Target, 3-dehydroquinate dehydratase from Clostridium perfringens: MKIMVINGPNLNLLGIREKEIYGAKDFNQVIDYIKEEGKELGLEVNCFQSNIEGEIINFIHNAYFEKYDGIIINPGAYTHYSIAIYDALKGVEIPTVEVHLSNIHKREEFRHKSVTAPACIGQISGFGEYGYIMAMNALKNKIK

Starting design, a 63-residue minibinder: SRFRELLRRIAEIAAENGQSGTVYFSEEFLEEDGVKPPGAPFDVSPDSEEELDELLDEYLEER

Predicted complex (target, then binder):
């Protein structure tokens, strides 16, 4: 089972800013953790990050062309307004779980809505890096 | 059910790491088990593992 993990804007600064919201690990430590736990679950996990909306869309398209079985996406702020990412996820029809490090439902009101979540089979929010592992378990459950 | 096993695993991960958060799964995801969808996100905390059956019954609307 091949899983693409996509991290959106500003996640490359994890461990430098807003540690109270995002936890103590830096981004590279989170990526290493994701890959290690994916291997323990018997998954092939490839991780990508971009601050650029169009590049995130291209990652999603690449998941289709390279025949990925699932997507885990943390779209960052694009969660709240990117119809383009929503359309890309809908168009490829790959089982997708949306993940957020902080609990977007316990923050500012404008963060409570996700325009991308309706294209996903689930949303996991507030568990730090452990949300990615929860998402991997959800995809294994869905995909069999 | 396989979905109950998934929620149990999520609760275990939350408890093992002292994390709290919110989960949501689509109606389409849940239909495989014939479970009525919950309609809203729900909270999971380190204490949820101890009350897992009640949490699952509320979320899945199983009677």
């Amino acid at each position: 089972m091949k899983i693409m993990v996509i991290n959106g804007p500003n996640l490359n600064l994890l461990g430098i800013r807003e540690k109270e919201i995002y936890g103590a690990k830096d981004f590279n430590q989170v990526i290493d953790y994701i890959k290690e736990e994916g291997k323990e679950l018997g998954l092939e996990v490839n991780c990508f990050q971009s601050n650029i909306e169009g590049e995130i869309i291209n990652f999603i398209h690449n998941a289709y062309f390279e025949k990925y079985d699932g997507i885990i996406i943390n779209p960052g702020a694009y969660t709240h307004y990117s119809i383009a990412i929503y359309d890309a996820l809908k168009g490829v029809e790959i089982p997708t779980v949306e993940v957020h490090l902080s609990n977007i439902h316990k923050r500012e009101e404008f963060r409570h809505k996700s325009v991308t979540a309706p294209a996903c089979i689930g949303q996991i929010s507030g568990f730090g890096e452990y949300g990615y592992i929860m998402a991997m378990n959800a995809l294994k459950n869905k995909i069999k | 059910s396989r979905f109950r096993e998934l929620l149990r695993r999520i609760a275990e991960i939350a408890a093992e790491n002292g994390q709290s958060g919110t989960v949501y799964f689509s109606e389409e995801f849940l239909e495989e088990d014939g479970v009525k969808p919950p309609g809203a996100p729900f909270d999971v905390s380190p204490d949820s593992e101890e009350e897992l059956d009640e949490l699952l019954d509320e979320y899945l609307e199983e009677r």

The site combines a target strand, G122 to S125, with neighbouring loops and a helix running from Y130 to K142. The binder's first strand pairs with the target strand through backbone hydrogen bonds, while its first helix lies against the target helix and F127. Below, residues numbered above 100 belong to the target and all others to the binder. All structures and binding effects here are computational predictions, with no experimental measurement behind them. Each mutant is built from and compared with the reference, the best design so far.

We begin with I10W, in the binder's first helix, where the isoleucine rests on target M134. Predicted affinity is far lower. No reliable binding pose emerges, probably because the indole is too large for the space between the helices.

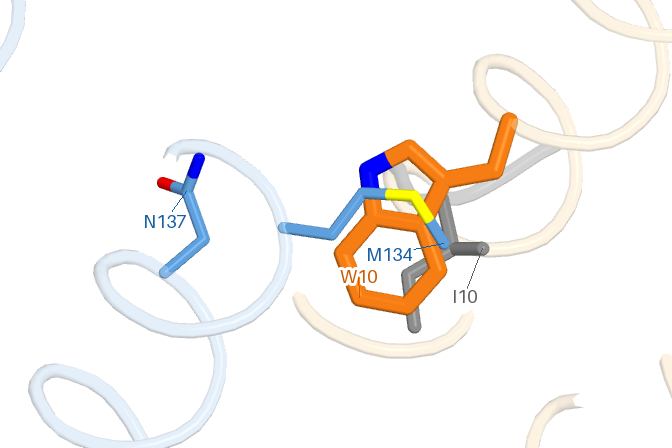
I10W beside target M134 and N137, with the old side chain gray, the new one orange and target residues blue. Throughout, dashed lines are the polar contacts of just the one model drawn; a bond that most other predictions lack is treated as absent in the text.

T22I/S26N alters both ends of the pairing strand. T22 hydrogen-bonds to N103, touches H105 and pairs with the S125 backbone, while S26 lies against I121 and bonds to its backbone. The mutant outperforms the start in silico and becomes the reference. I22 gives up the N103 bond but keeps the other contacts, N26 behaves like the serine, and F25 now reaches I124. Closer packing along the strand may explain the gain, but neither mutation can be credited alone.

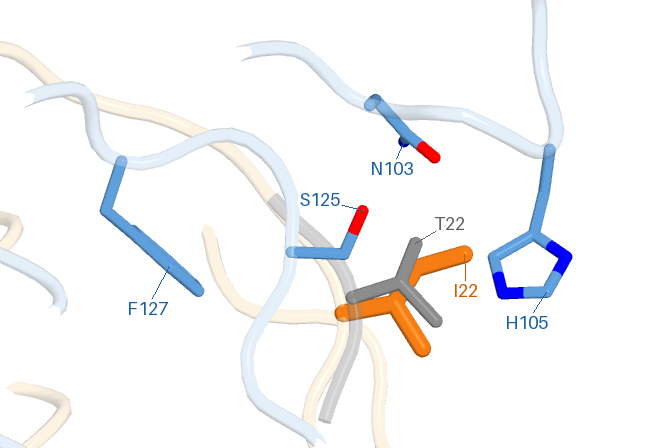
T22I with target N103, H105, S125 and F127.

D33N removes a charge in the binder's second helix, at a residue with no consistent target contact. The predicted effect is negative. N33 only grazes N141, and although E32 gains a salt bridge to K142, F25 loses its hold on G122, I124 and A138. That lost packing may be the cost.

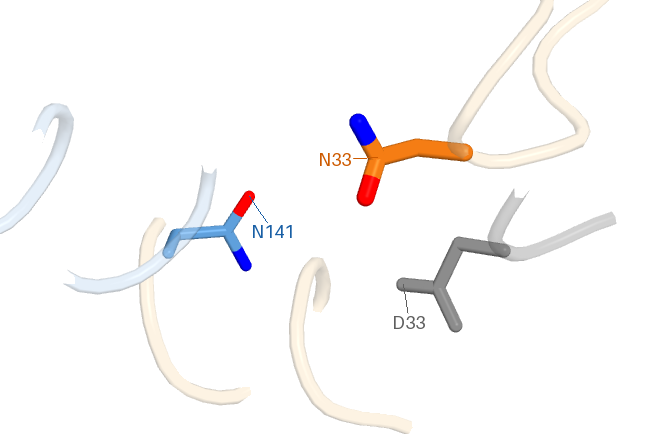
D33N near target N141, with the old binder superposed on the new pose.

In I13L/I22Y, the original isoleucines contact M134 and H105 respectively, with I22 also pairing to S125. This mutant underperforms badly in silico. It has no convincing pose; the tyrosine may crowd the loop around H105, or the differently branched leucine may fit M134 poorly.

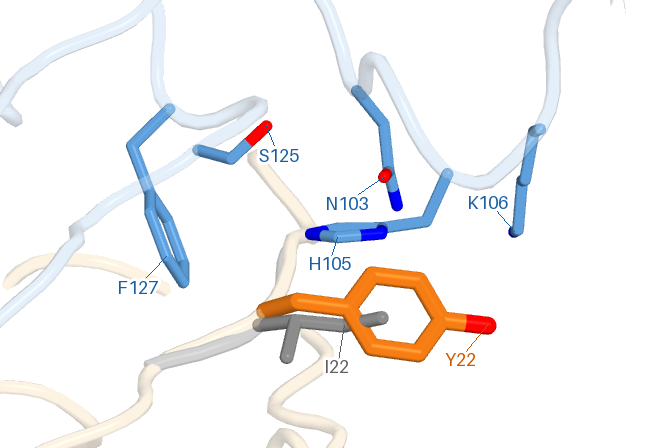
I22Y among target N103, H105, K106, S125 and F127.

R9Y/I22V/F25L changes an arginine that just brushes N137, the isoleucine against H105, and the phenylalanine covering G122, I124 and A138. Predicted affinity is much lower, and the binder cannot be placed with confidence. Shrinking two strand side chains could leave the interface underfilled, though the tyrosine may also contribute.

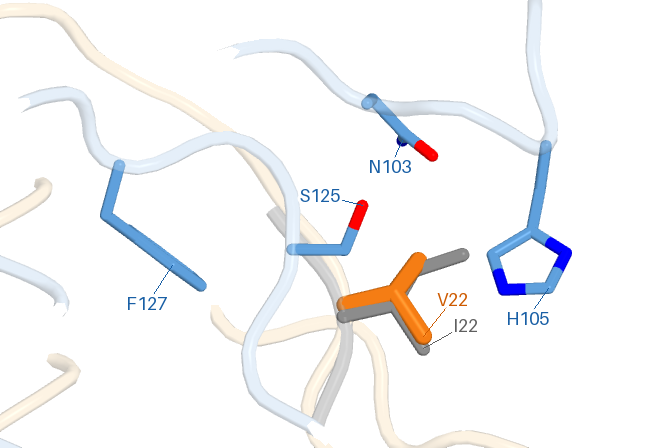
I22V with target N103, H105, S125 and F127.

F25E changes that same ring over G122, I124 and A138, this time alone. The predicted effect is strongly negative. No dependable pose remains, plausibly because a carboxylate is costly to bury on a nonpolar patch that offers it no partner.

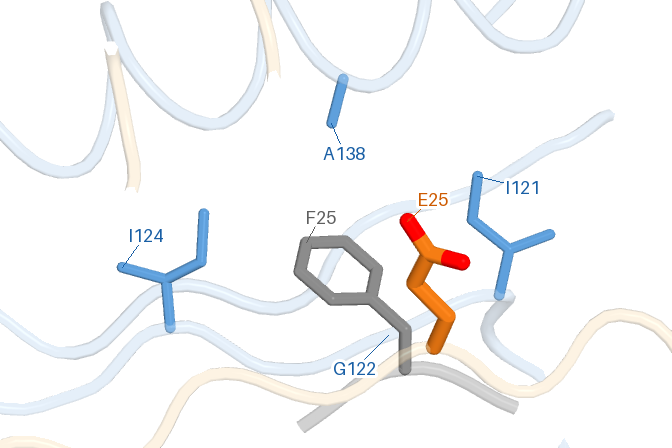
F25E facing target I121, G122, I124 and A138.

Now consider R2P/I22T/D33N. R2 lies against N141 and hydrogen-bonds to it and to the K144 backbone, I22 contacts H105 and S125, and D33 has no lasting partner. Predicted affinity is higher, so this becomes the reference, with N26 retained. P2 keeps only the backbone bond to N141, T22 recovers its bond to N103, and N33 now bonds to N141. These polar contacts may outweigh some packing lost by V23 and F25, and proline often suits the start of a helix. Note that D33N was unfavorable alone: either its effect depends on context or the other mutations compensate.

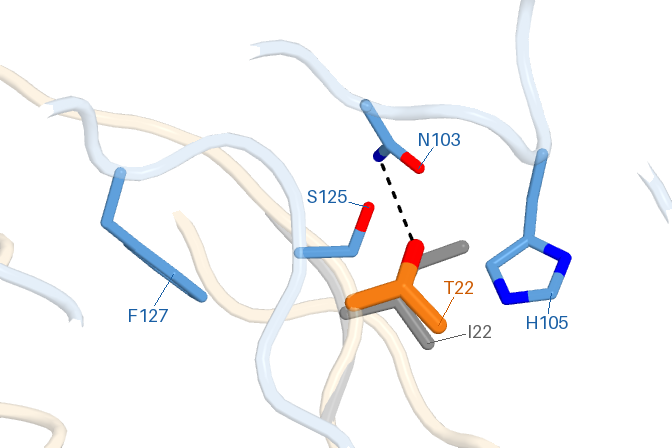
I22T with target N103, H105, S125 and F127.

T22V swaps a hydroxyl for a methyl in the threonine that engages N103, H105 and S125. In silico, the mutant underperforms by a wide margin. V22 keeps only the backbone pairing, while the F25 contact with A138 and the salt bridge from D43 to K106 also disappear. The earlier isoleucine lacked the hydroxyl too but still reached H105; valine seems to offer neither the bond nor the reach.

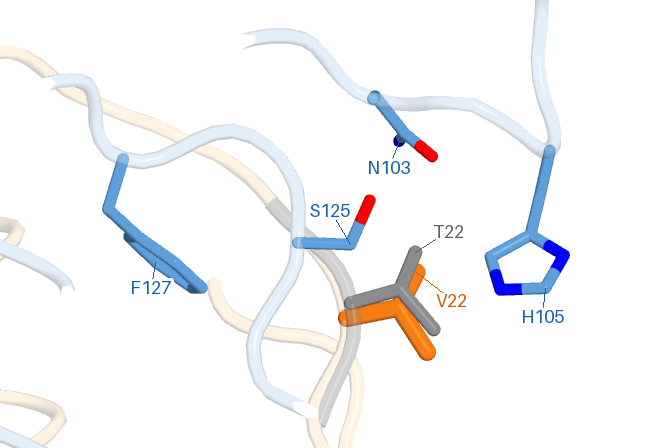
T22V beside target N103, H105, S125 and F127.

Q19F/S20M/G21A rewrites the entry to the pairing strand. Q19 rests on F127 and Y130, while S20 and G21 skim the target around G126. Predicted affinity is sharply lower, and no credible complex forms. Added bulk may prevent the strand's close approach, although the three mutations cannot be separated.

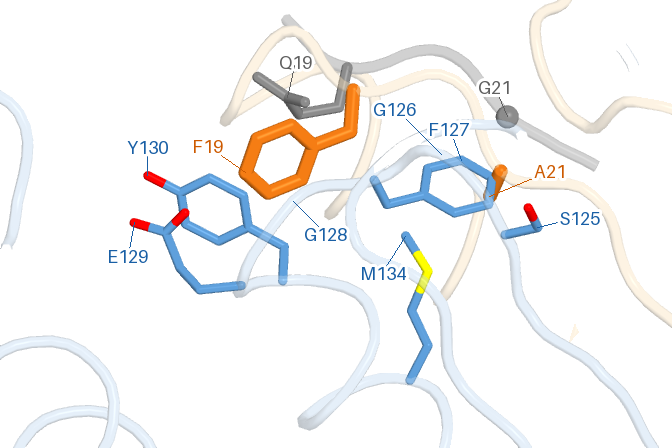
Q19F and G21A near target S125, G126, F127 and Y130.

F25W changes a phenylalanine that, in the current reference, contacts only A138. Here the predicted effect is positive, and the mutant is carried forward. W25 spans G122 and A138, V23 regains I124, and Y24 settles against H105, though a few other contacts lapse. Glycine and alanine leave room on the target surface, which the larger ring probably fills more completely.

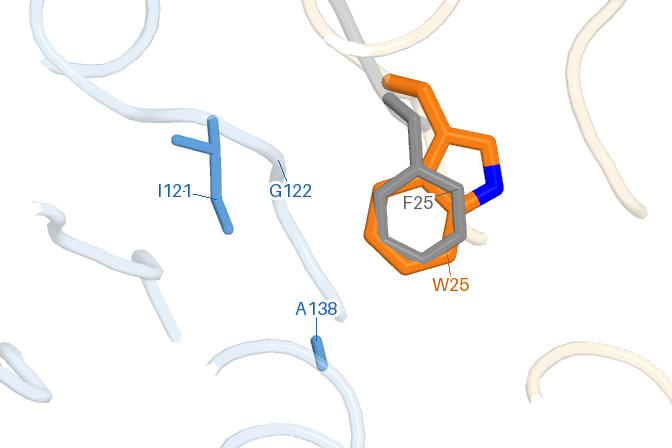
F25W with target I121, G122 and A138.

R8H lies in the first helix, where the arginine has no regular contact with the target. The mutant underperforms in silico. H8 makes no steady contact either, and Y24 shifts from H105 to Q123. The contacts offer no clear explanation, though histidine's weaker helix preference could matter.

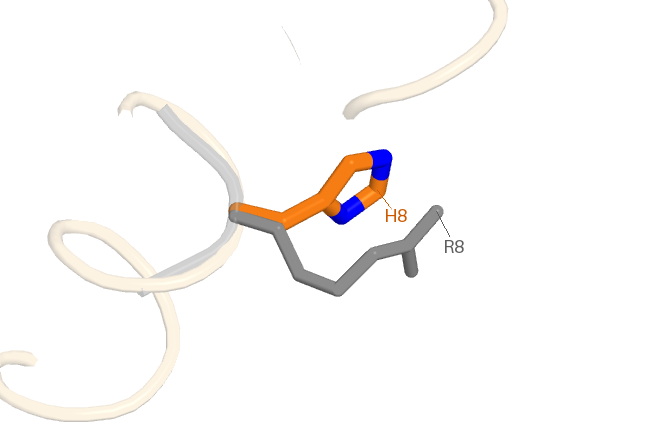
R8H, with no target residue near enough to be drawn.

V44I/E54A combines a second-strand valine that touches F127 with a helical glutamate that has no stable target partner. Predicted affinity is lower. I44 still meets F127 and A54 stays unengaged, but V23 loses I124 and Y24 loses H105. The extra carbon may nudge the neighbouring strand, although an effect of E54A cannot be excluded.

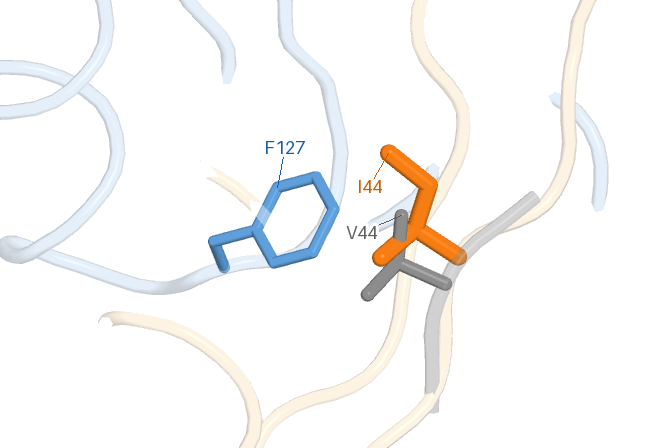
V44I next to target F127.

G21R changes only the glycine that passes lightly over N103, S125, G126 and F127. The predicted effect is heavily negative, with no trustworthy pose. A residue with such faint contacts can still matter: the absence of a side chain probably lets the two backbones come together.

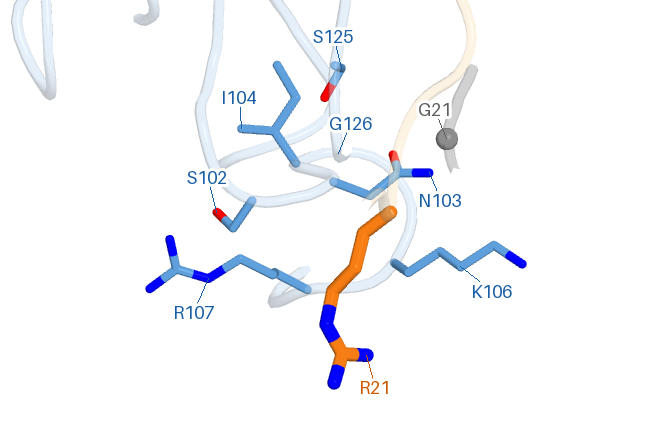
G21R among target N103, K106, R107, S125 and G126, superposed on the reference pose.

In L6F/E32V, the leucine sits against N137, A138 and N141, and the glutamate forms a salt bridge with K142. Predicted affinity is far lower. The model finds no secure placement, which could reflect crowding by the ring, loss of the charge pair, or both.

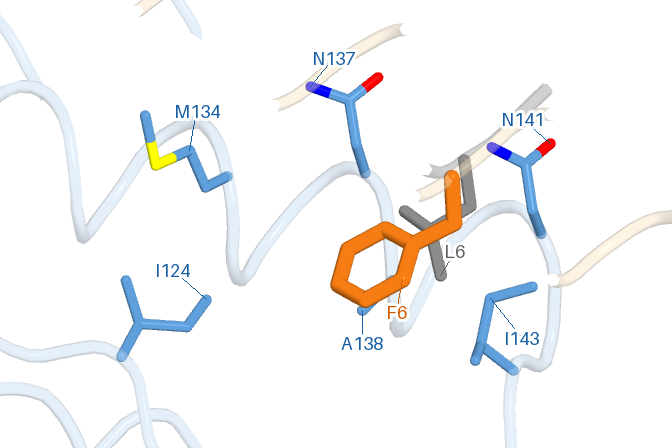
L6F with target M134, N137, A138 and N141.

W25F/A40L/E50A replaces the tryptophan over G122 and A138, along with two residues that make no sustained target contact. This combination underperforms in silico. F25 touches only A138, and the contacts of V23 with I124 and Y24 with H105 vanish. That reverses gains seen with F25W and points to the smaller ring, though the other mutations may share the cost.

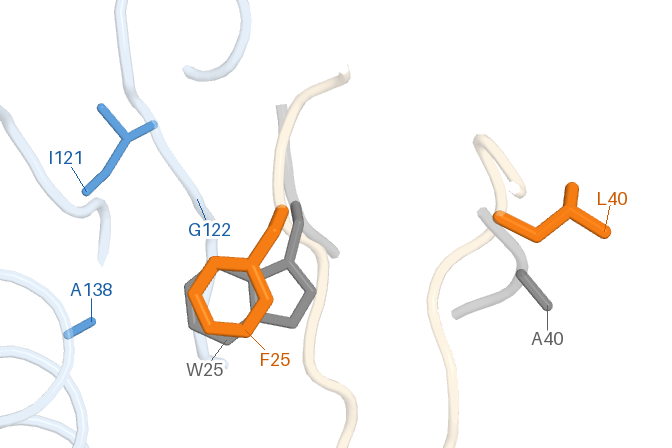
W25F and A40L, shown with target I121, G122 and A138.

L6S changes the leucine against N137, A138 and N141 on its own. The predicted effect is strongly negative. No well-defined pose is found, suggesting that a small polar serine cannot replace leucine's packing against the target helix.

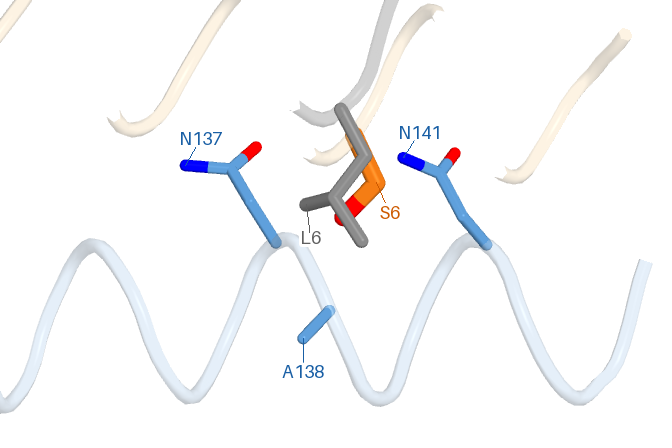
L6S facing target N137, A138 and N141.

N17Y/G21L changes an asparagine resting on Y130 and the glycine that skims S125 to F127. Predicted affinity is much lower, and the binder's position is unresolved. The tyrosine's role is unknown, but the result fits the other mutants that put a side chain at position 21, where space appears scarce.

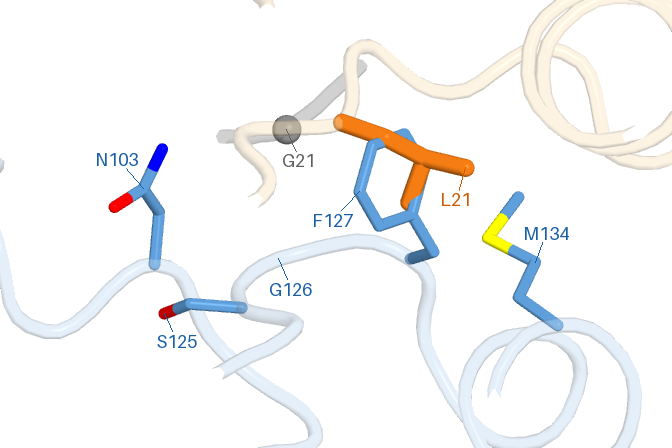
G21L near target N103, S125, G126 and F127, superposed on the reference pose.

The best design overall is the reference established by F25W. It carries R2P/F25W/S26N/D33N relative to the start, which it far outperforms in silico, and its interface is modelled with confidence.

Final sequence: SPFRELLRRIAEIAAENGQSGTVYWNEEFLEENGVKPPGAPFDVSPDSEEELDELLDEYLEER

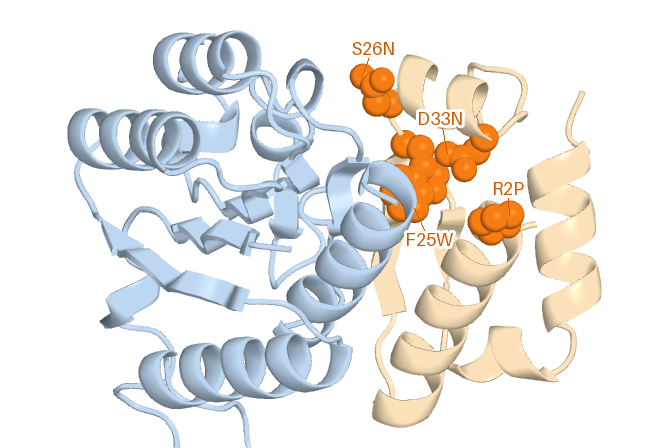
The final complex, with the target pale blue, the binder pale orange and side chains that differ from the start as orange spheres.

For this target, the predictions favor a binder strand whose backbone pairs with S125, Q123 and I121 through positions 22, 24 and 26. Glycine is preferred at 21, and threonine at 22 serves both N103 and H105. Position 25 favors a large aromatic over G122 and A138, with tryptophan the best of those tried.

Along the first helix, the predictions favor medium-sized aliphatic side chains: L6 against N137, A138 and N141, and I10 and I13 against M134. A14, Q19, V23 and V44 surround F127, while F29 and E32 meet K142, although none of these was tested alone. Avoid side chains at 21, valine at 22, a negative charge at 25, a small polar residue at 6 and great bulk at 10. Residues without steady target contacts also deserve care, since changing them can still lower predicted affinity.